A surface built largely of alanine and glycine offers a binder little to grip beyond methyl groups and exposed backbone. This was the problem posed by the site on hydroxylacyl-CoA dehydrogenase from Streptomyces, an alanine-rich helix with a few charged side chains and an adjacent loop.

Target sequence: MAPPNAPRGHPVTSDSIAPVATPFETPFDTPDTAVDIALYHDIQQFYVRQMHAGDGGDFTAWAASFTEDAVFVSNGLPAPVAGRAAIDAATRAGAAARAERGATHRHVVTMLDVRPKGEHRAEARSYVLVVEAIRGGATTVHVSTVCEDRLVLREGRWLVEERRVTRDDRPKRTSA

Starting 63-residue minibinder: SDTEERLIDALARLYRAIERGDEDRARAVIDEIESIAASSDDDDDADAIKITALNIFDYSRSQ

Predicted structure:
């Protein structure tokens, strides 16, 4: 006679009911660094709003997402763009030039890695793909980048203090 | 400000001239940007926009 089967689906995992009394040691209990879920969510939402603003032409909201003295660095530029006003101007001018040639850009932020750097600071690294759609024409991945940001929390709002963008289609340069 | 709006419009024209390879037009726009910025003393934002435009133009010529 085969031994009787234990009831299957014993509901030991579904509720606040006392756990199954099967003690064992877990020899693989190792410390790890848990992702700060609340911080990650907040930074992800920050980028969603920032890219929607810039791509959607809400340049006031776009500019307000940078500190007044923010710096934008890229290997697609010969020198840093210094200050909120210059970052805003470059974005507005770029959008106007694209509109003239019938181009629409969408910034797709993905592979986000958020690192807390003190109570009101974070660093974030992401891949940003810029999709370009030409009116009546092709839609392509126009540029592929790594974006590395220094972020500060001020008055309940995350702001970019420094943005470093590395375009994959250009030579990589280190600042002198 | 009115100065910043003029600079932004000029910067857009600079981008278009560079995209077309029209160096004479790009130089004319740079001169205009410098004139607009000079008309606004003690405007750090206008100066930053001007510097950005000059850097973009210099970079486009080195390519």
């Amino acid at each position: 006679m085969a031994p009787p089967n234990a009831p299957r689906g014993h509901p030991v995992t579904s509720d606040s009911i006392a756990p199954v009394a099967t003690p064992f040691e877990t020899p693989f209990d190792t410390p790890d660094t848990a992702v700060d879920i609340a911080l990650y969510h907040d930074i992800q939402q920050f980028y969603v709003r920032q890219m929607h603003a810039g791509d959607g032409g809400d340049f006031t909201a776009w500019a307000a997402s940078f500190t007044e003295d923010a710096v934008f660095v890229s290997n697609g530029l010969p020198a840093p763009v210094a200050g909120r006003a210059a970052i805003d101007a470059a974005t507005r001018a770029g959008a106007a030039a694209r509109a003239e040639r019938g181009a629409t850009h969408r910034h797709v932020v993905t592979m986000l890695d958020v690192r807390p750097k003190g109570e009101h600071r974070a660093e974030a690294r992401s891949y940003v793909l810029v999709v370009e759609a030409i009116r009546g024409g092709a839609t392509t991945v126009h540029v592929s980048t790594v974006c590395e940001d220094r972020l500060v929390l001020r008055e309940g709002r995350w702001l970019v203090e420094e943005r470093r963008v590395t375009r994959d289609d250009r030579p990589k340069r280190t600042s002198a | 400000s009115d100065t910043e709006e003029r600079l932004i419009d000029a910067l857009a024209r600079l981008y278009r001239a560079i995209e077309r390879g029209d160096e004479d037009r790009a130089r004319a726009v740079i001169d205009e940007i410098e004139s607009i910025a000079a008309s606004s003393d003690d405007d750090d934002d206008a100066d930053a926009i001007k510097i950005t435009a000059l850097n973009i133009f210099d970079y486009s010529r080195s390519q």

All structures were modelled, and the effect of each substitution on binding was computed rather than measured. In the starting complex, Ile8, Leu11, Ala12 and Tyr15 of binder helix 1 lay along the target helix, while Arg16 and Arg20 formed salt bridges with target Glu100. From binder helix 3, Asp45 and Ile49 met the beginning of the target helix, and Thr52 and Tyr59 reached the loop. Each mutant was made from, and compared with, the current lead, the best binder up to that point.

The substitution p.Arg16Ile was predicted to be beneficial. Arg16 had rested against target Ala97 and Glu100, and isoleucine kept these contacts in a shifted pose while giving up the salt bridge. An exposed ion pair often contributes little, and a compact hydrocarbon may have better suited the alanine methyl and the aliphatic part of the glutamate. This mutant became the current lead.

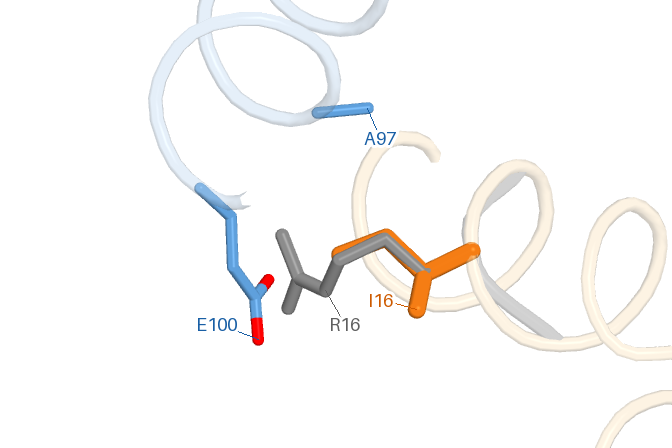
The site of p.Arg16Ile, with the old binder laid onto the new pose, the old side chain in gray, the new in orange, and target Ala97 and Glu100 in blue. Dashes in these pictures mark polar contacts in a single prediction; some don't hold up in repeat predictions, and the text doesn't count them.

With p.Ala12Gln and p.Ala48Asp, predicted affinity decreased sharply. Gln12 reached beyond target Ala93 to Ala96, while Asp48 on helix 3, like the alanine before it, only grazed the target. The binder moved, and its Tyr59 lost target Gly76. Either a long polar side chain or a new charge near this nonpolar surface could have been responsible, and neither was retained.

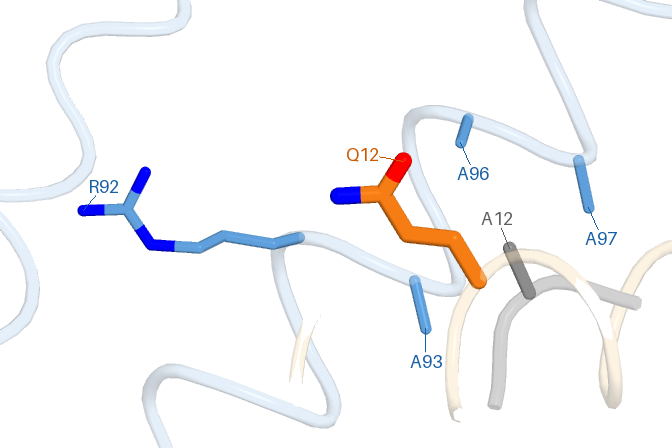
Binder p.Ala12Gln beside target Arg92, Ala93, Ala96 and Ala97.

The combination of p.Asp45Ser and p.Ile49Tyr was predicted to be strongly deleterious. In the current lead, these helix 3 positions had touched target Ala85 and Ala89, respectively. The mutant could not be placed reliably, so its contacts offered no explanation, although a tyrosine ring may have been too large for the space that isoleucine occupied.

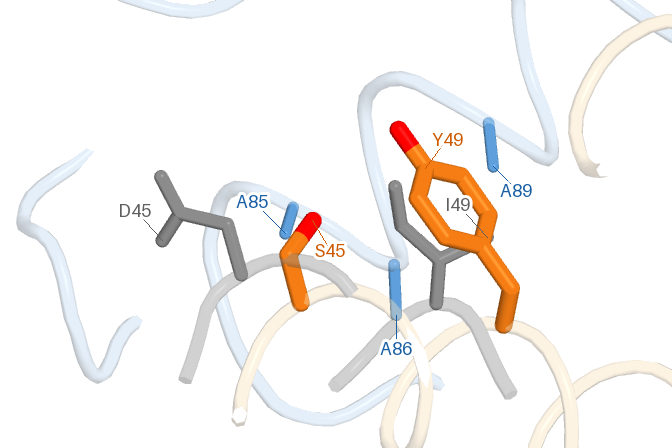
Binder p.Ile49Tyr and p.Asp45Ser with target Ala85, Ala86 and Ala89.

Pairing p.Asp45Gln with p.Ile56Gly produced a large decrease in predicted affinity. Gln45 only brushed target Ala85 and Asp88, and binder position 56 was marginal both before and after. The pose shifted, separating binder Tyr15 from target Gly94 and Ala97, and binder Thr52 from target Val81. Glycine tends to destabilize helices, which might explain such distant losses, but its effect was not isolated.

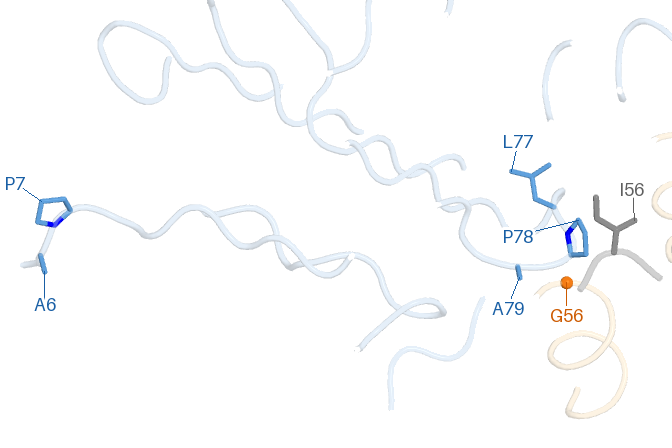
Binder p.Ile56Gly near target Ala6, Pro7, Leu77, Pro78 and Ala79.

For the mutant carrying p.Glu19Ala and p.Asp45Thr, predicted affinity fell steeply. Alanine removed the carboxylate through which binder helix 1 had paired with target Arg101, and threonine introduced a branched side chain where aspartate had met target Ala85. No dependable model of the complex emerged, leaving the cause unresolved.

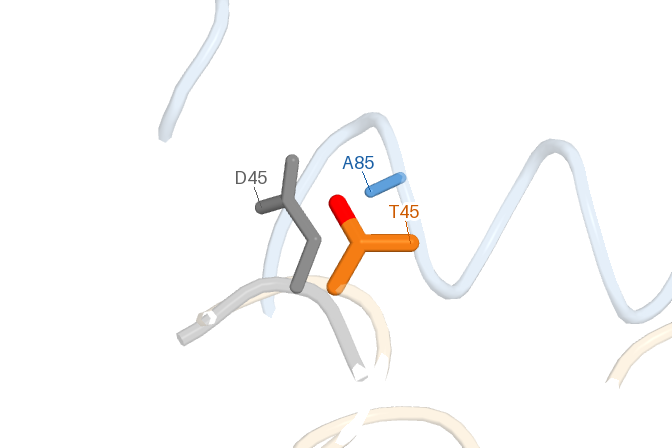
Binder p.Asp45Thr and target Ala85, with the mutant laid onto the earlier design's pose.

Together, p.Leu11Ala and p.Glu19Tyr were predicted to be highly deleterious. Leu11 had covered target Ala93, which Ala11 scarcely reached, and Tyr19 leaned against target Arg101 in place of the salt bridge. Binder Tyr15 also lost target Gly94 and Ala97. Opposite such short side chains, the binder probably had to supply the bulk, although the missing ion pair could also have mattered.

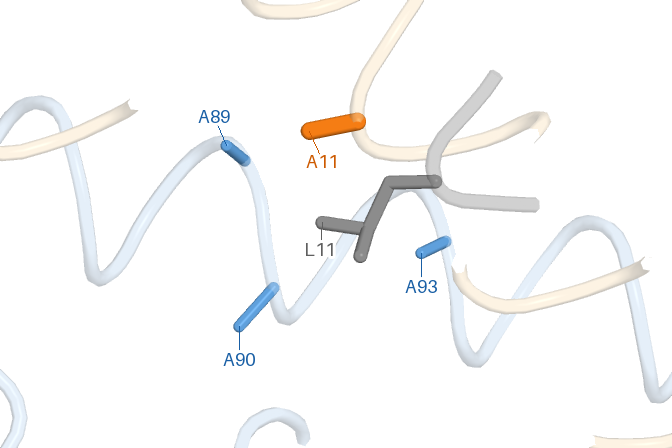
Binder p.Leu11Ala opposite target Ala89, Ala90 and Ala93.

When p.Ile16Asp was combined with p.Ser62Ala, predicted affinity decreased greatly. Ile16 had lain against target Ala97 and Glu100, whereas Ser62, at the end of helix 3, had only skirted target His10 and Val12. The mutant had no credible pose. Repulsion between Asp16 and target Glu100 was a plausible cause, consistent with the tolerance of both arginine and isoleucine there.

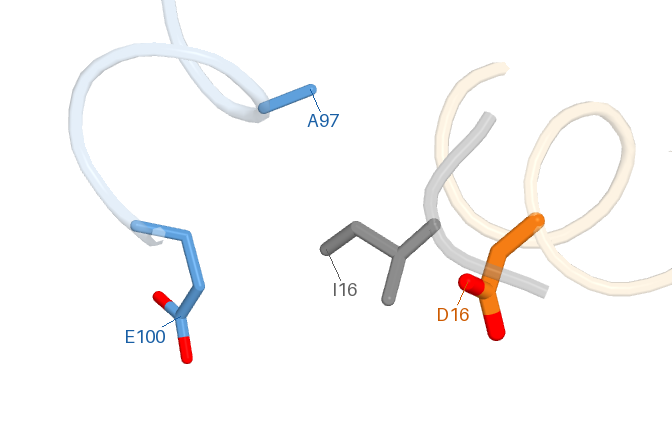
Binder p.Ile16Asp with target Ala97 and Glu100.

The single substitution p.Ala12Thr increased predicted affinity. Where alanine had touched only target Ala93, threonine extended to Ala96 and Ala97, although binder Arg20 lost its salt bridge with target Glu100. A short, branched side chain apparently fitted the shallow space among these alanines, whereas the longer glutamine had missed Ala97. Thr12 joined Ile16 in the current lead.

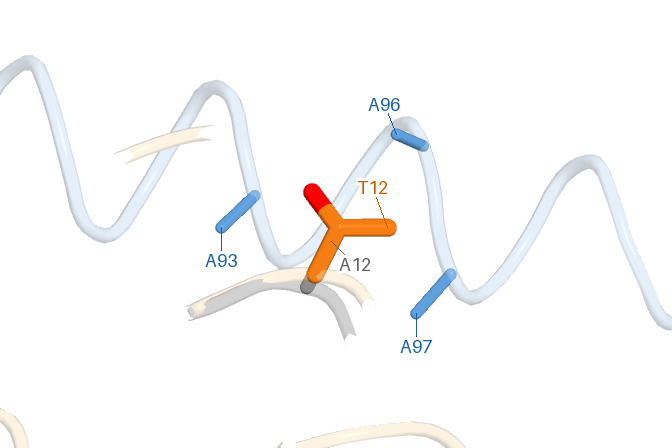
Binder p.Ala12Thr among target Ala93, Ala96 and Ala97.

Introducing p.Ile8Met with p.Tyr59Ile was predicted to be strongly deleterious. Met8 kept target Ala89 but lost Arg92 and Ala93. In the current lead, Tyr59 had contacted target Pro78 and the target's N-terminal segment, hydrogen bonding to the backbone of His10, Pro11 and Val12. Ile59, with no polar side-chain group, met only target Leu77 and Pro78. Binder Thr12 also lost target Ala96 and Ala97, and gains elsewhere, including the restored Arg20 salt bridge, evidently did not compensate.

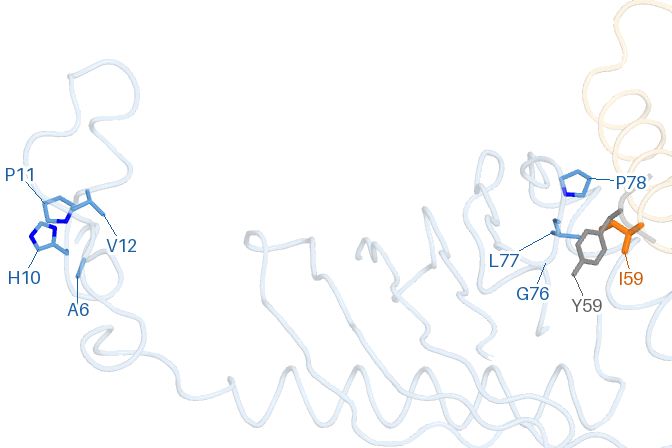
Binder p.Tyr59Ile with target Ala6, His10 to Val12, and Gly76 to Pro78.

The pair p.Glu4Phe and p.Glu5Asp was predicted to be beneficial. Neither glutamate, near the start of helix 1, had made a persistent contact. Phe4 now lay against target Asp88, Ala89 and Arg92, while Asp5 stayed out of the interface. Binder Ile49 also gained target Ala86, and binder Tyr59 gained target Leu77. The ring probably extended the buried surface over the alanine and the methylene groups of its charged neighbours, although this mutant alone could not separate the substitutions. Both were carried forward.

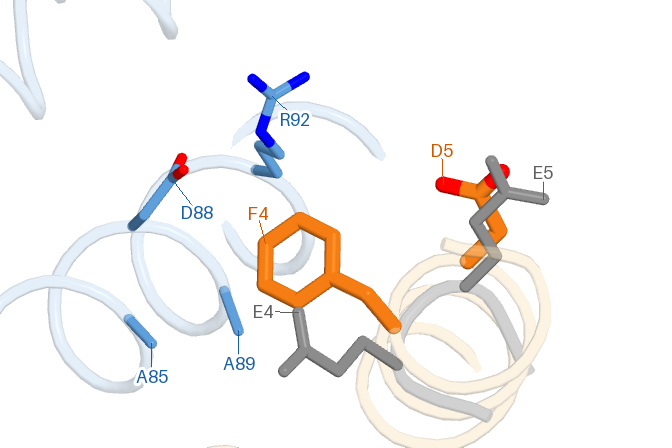
Binder p.Glu4Phe and p.Glu5Asp with target Ala85, Asp88, Ala89 and Arg92.

With the reversion p.Phe4Glu accompanied by p.Thr12Met, predicted affinity decreased. Glu4 kept none of the ring's contacts, and Met12 held target Ala93 and Ala96 but, like glutamine, missed Ala97. In the altered pose, binder Arg20 regained its salt bridge, while binder Ile16, Ile49 and Thr52 lost target Ala97, Ala86 and Val81, respectively. Both substitutions may have contributed.

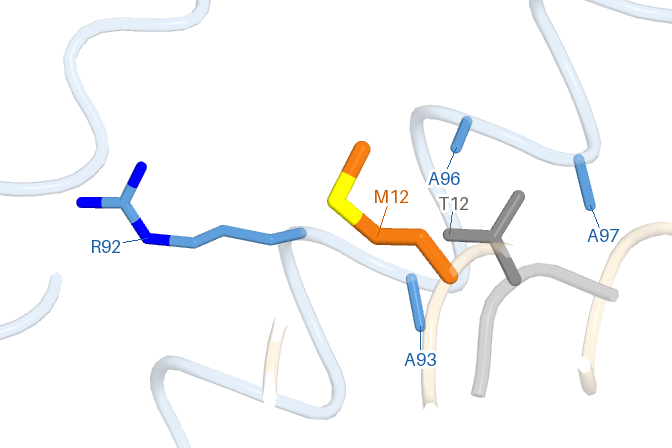
Binder p.Thr12Met beside target Arg92, Ala93, Ala96 and Ala97.

Combining p.Ile8Val with p.Tyr15Phe increased predicted affinity. Val8 preserved the contacts with target Ala89 and Arg92. Phe15 remained over target Ala93 and Gly94, but both it and binder Thr12 lost target Ala97, so the contacts did not explain the gain. Removing the tyrosine hydroxyl may have lowered the cost of stripping water from the ring. Both substitutions entered the current lead.

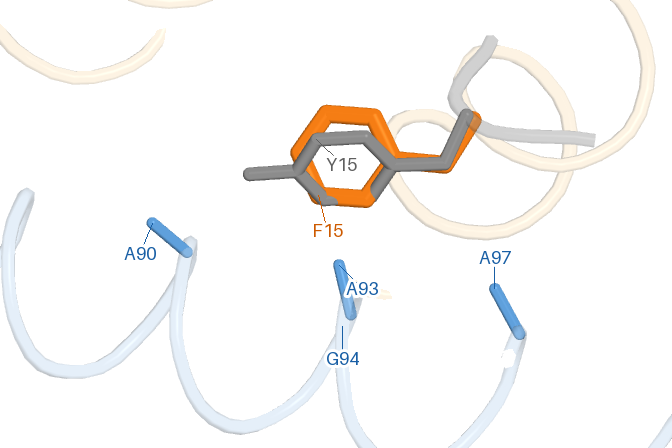
Binder p.Tyr15Phe with target Ala90, Ala93, Gly94 and Ala97.

On its own, p.Phe4Pro was predicted to be deleterious. The contacts of Phe4 with target Asp88, Ala89 and Arg92 disappeared, and proline formed no lasting replacement. This pointed to the value of the aromatic ring, though proline could also have disturbed the beginning of the helix.

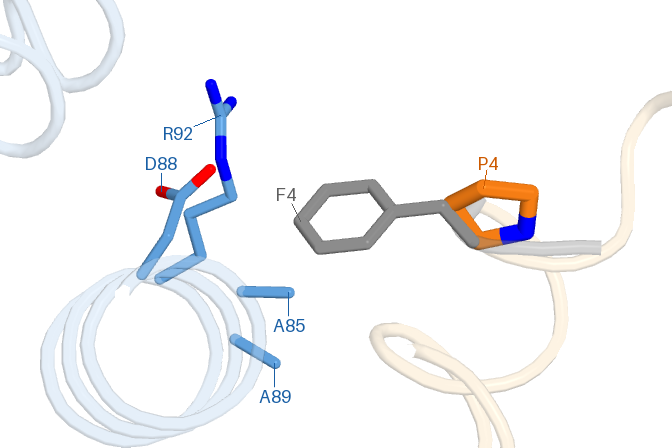
Binder p.Phe4Pro opposite target Ala85, Asp88, Ala89 and Arg92.

At the same position, p.Phe4Asp decreased predicted affinity. Aspartate failed to engage the patch that the ring had covered, despite the positive charge of target Arg92, and binder Ile49 lost target Ala86. Since glutamate, proline and aspartate all left this patch bare, the simplest inference was that it called for a large nonpolar side chain.

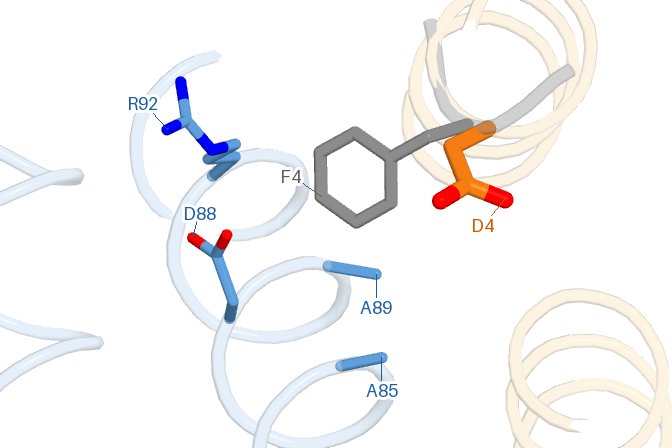
Binder p.Phe4Asp opposite target Ala85, Asp88, Ala89 and Arg92.

The substitution p.Val8Pro, together with the reversion p.Phe15Tyr, was predicted to be severely deleterious. Pro8 lost target Arg92 and hardly reached Ala89, whereas Tyr15 kept the contacts of phenylalanine. The binder shifted, gaining contacts through Ile16, Glu19 and Arg20 but losing all those of Phe4. Because tyrosine had been tolerated in earlier leads, distortion of helix 1 by proline, which cannot donate a backbone hydrogen bond, seemed the likelier cause.

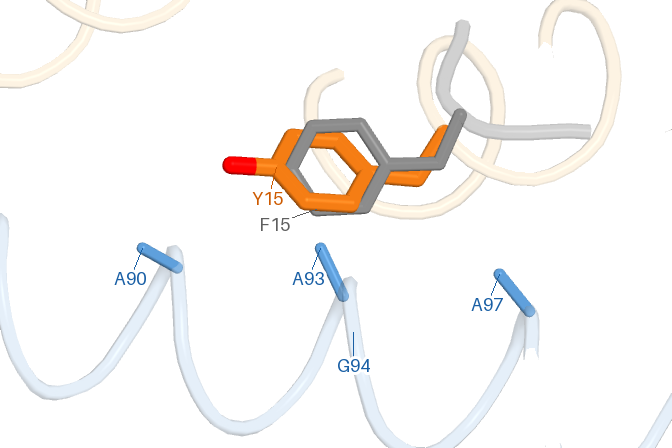
Binder p.Phe15Tyr with target Ala90, Ala93, Gly94 and Ala97.

A mutant bearing p.Leu11Tyr and p.Ala48Gly showed a large decrease in predicted affinity. Leu11 had fitted against target Ala89 and Ala93, and Ala48 had sat at the fringe near target Ala82 and Ala86. No trustworthy pose was obtained, so crowding by tyrosine and loosening of helix 3 by glycine both remained conjectures.

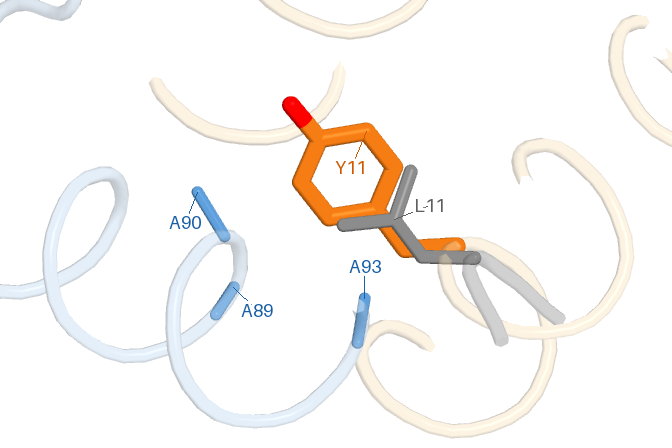
Binder p.Leu11Tyr opposite target Ala89, Ala90 and Ala93.

The best design overall therefore carried p.Glu4Phe, p.Glu5Asp, p.Ile8Val, p.Ala12Thr, p.Tyr15Phe and p.Arg16Ile, all on helix 1. Its predicted affinity was far higher than that of the starting binder, and its interface was modelled with confidence.

Final sequence: SDTFDRLVDALTRLFIAIERGDEDRARAVIDEIESIAASSDDDDDADAIKITALNIFDYSRSQ

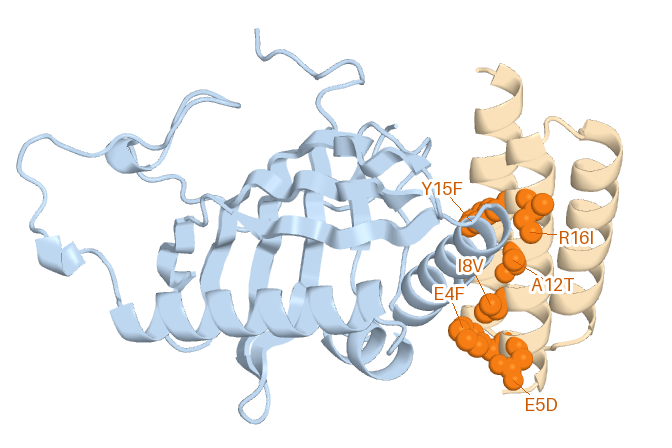
The whole final complex, with the target in pale blue, the binder in pale orange, and side chains that differ from the start as orange spheres.

Taken together, the predictions favored a continuous, mostly nonpolar stripe on binder helix 1, covering the target helix from Asp88 to Glu100. It comprised an aromatic ring at position 4 over target Asp88, Ala89 and Arg92, a branched aliphatic residue at 8, and leucine at 11 against target Ala89 and Ala93. It continued with a compact threonine at 12 beside target Ala93 and Ala96, phenylalanine at 15 over target Gly94, and isoleucine at 16 against target Ala97 and Glu100. On helix 3, the favored design retained Asp45 and Ile49 against the start of the target helix, Thr52 against target Val81, and Tyr59 against target Pro78.

The predictions disfavored aspartate or proline at binder position 4. With less certainty, because the substitutions came in pairs, they also disfavored long side chains at 12, a negative charge at 16, a much smaller or larger residue at 11, replacement of Glu19 or of the helix 3 contact residues tested, and proline or glycine within the helices. Salt bridges to target Glu100 appeared dispensable, and close coverage of the alanine-rich surface seemed to count for more.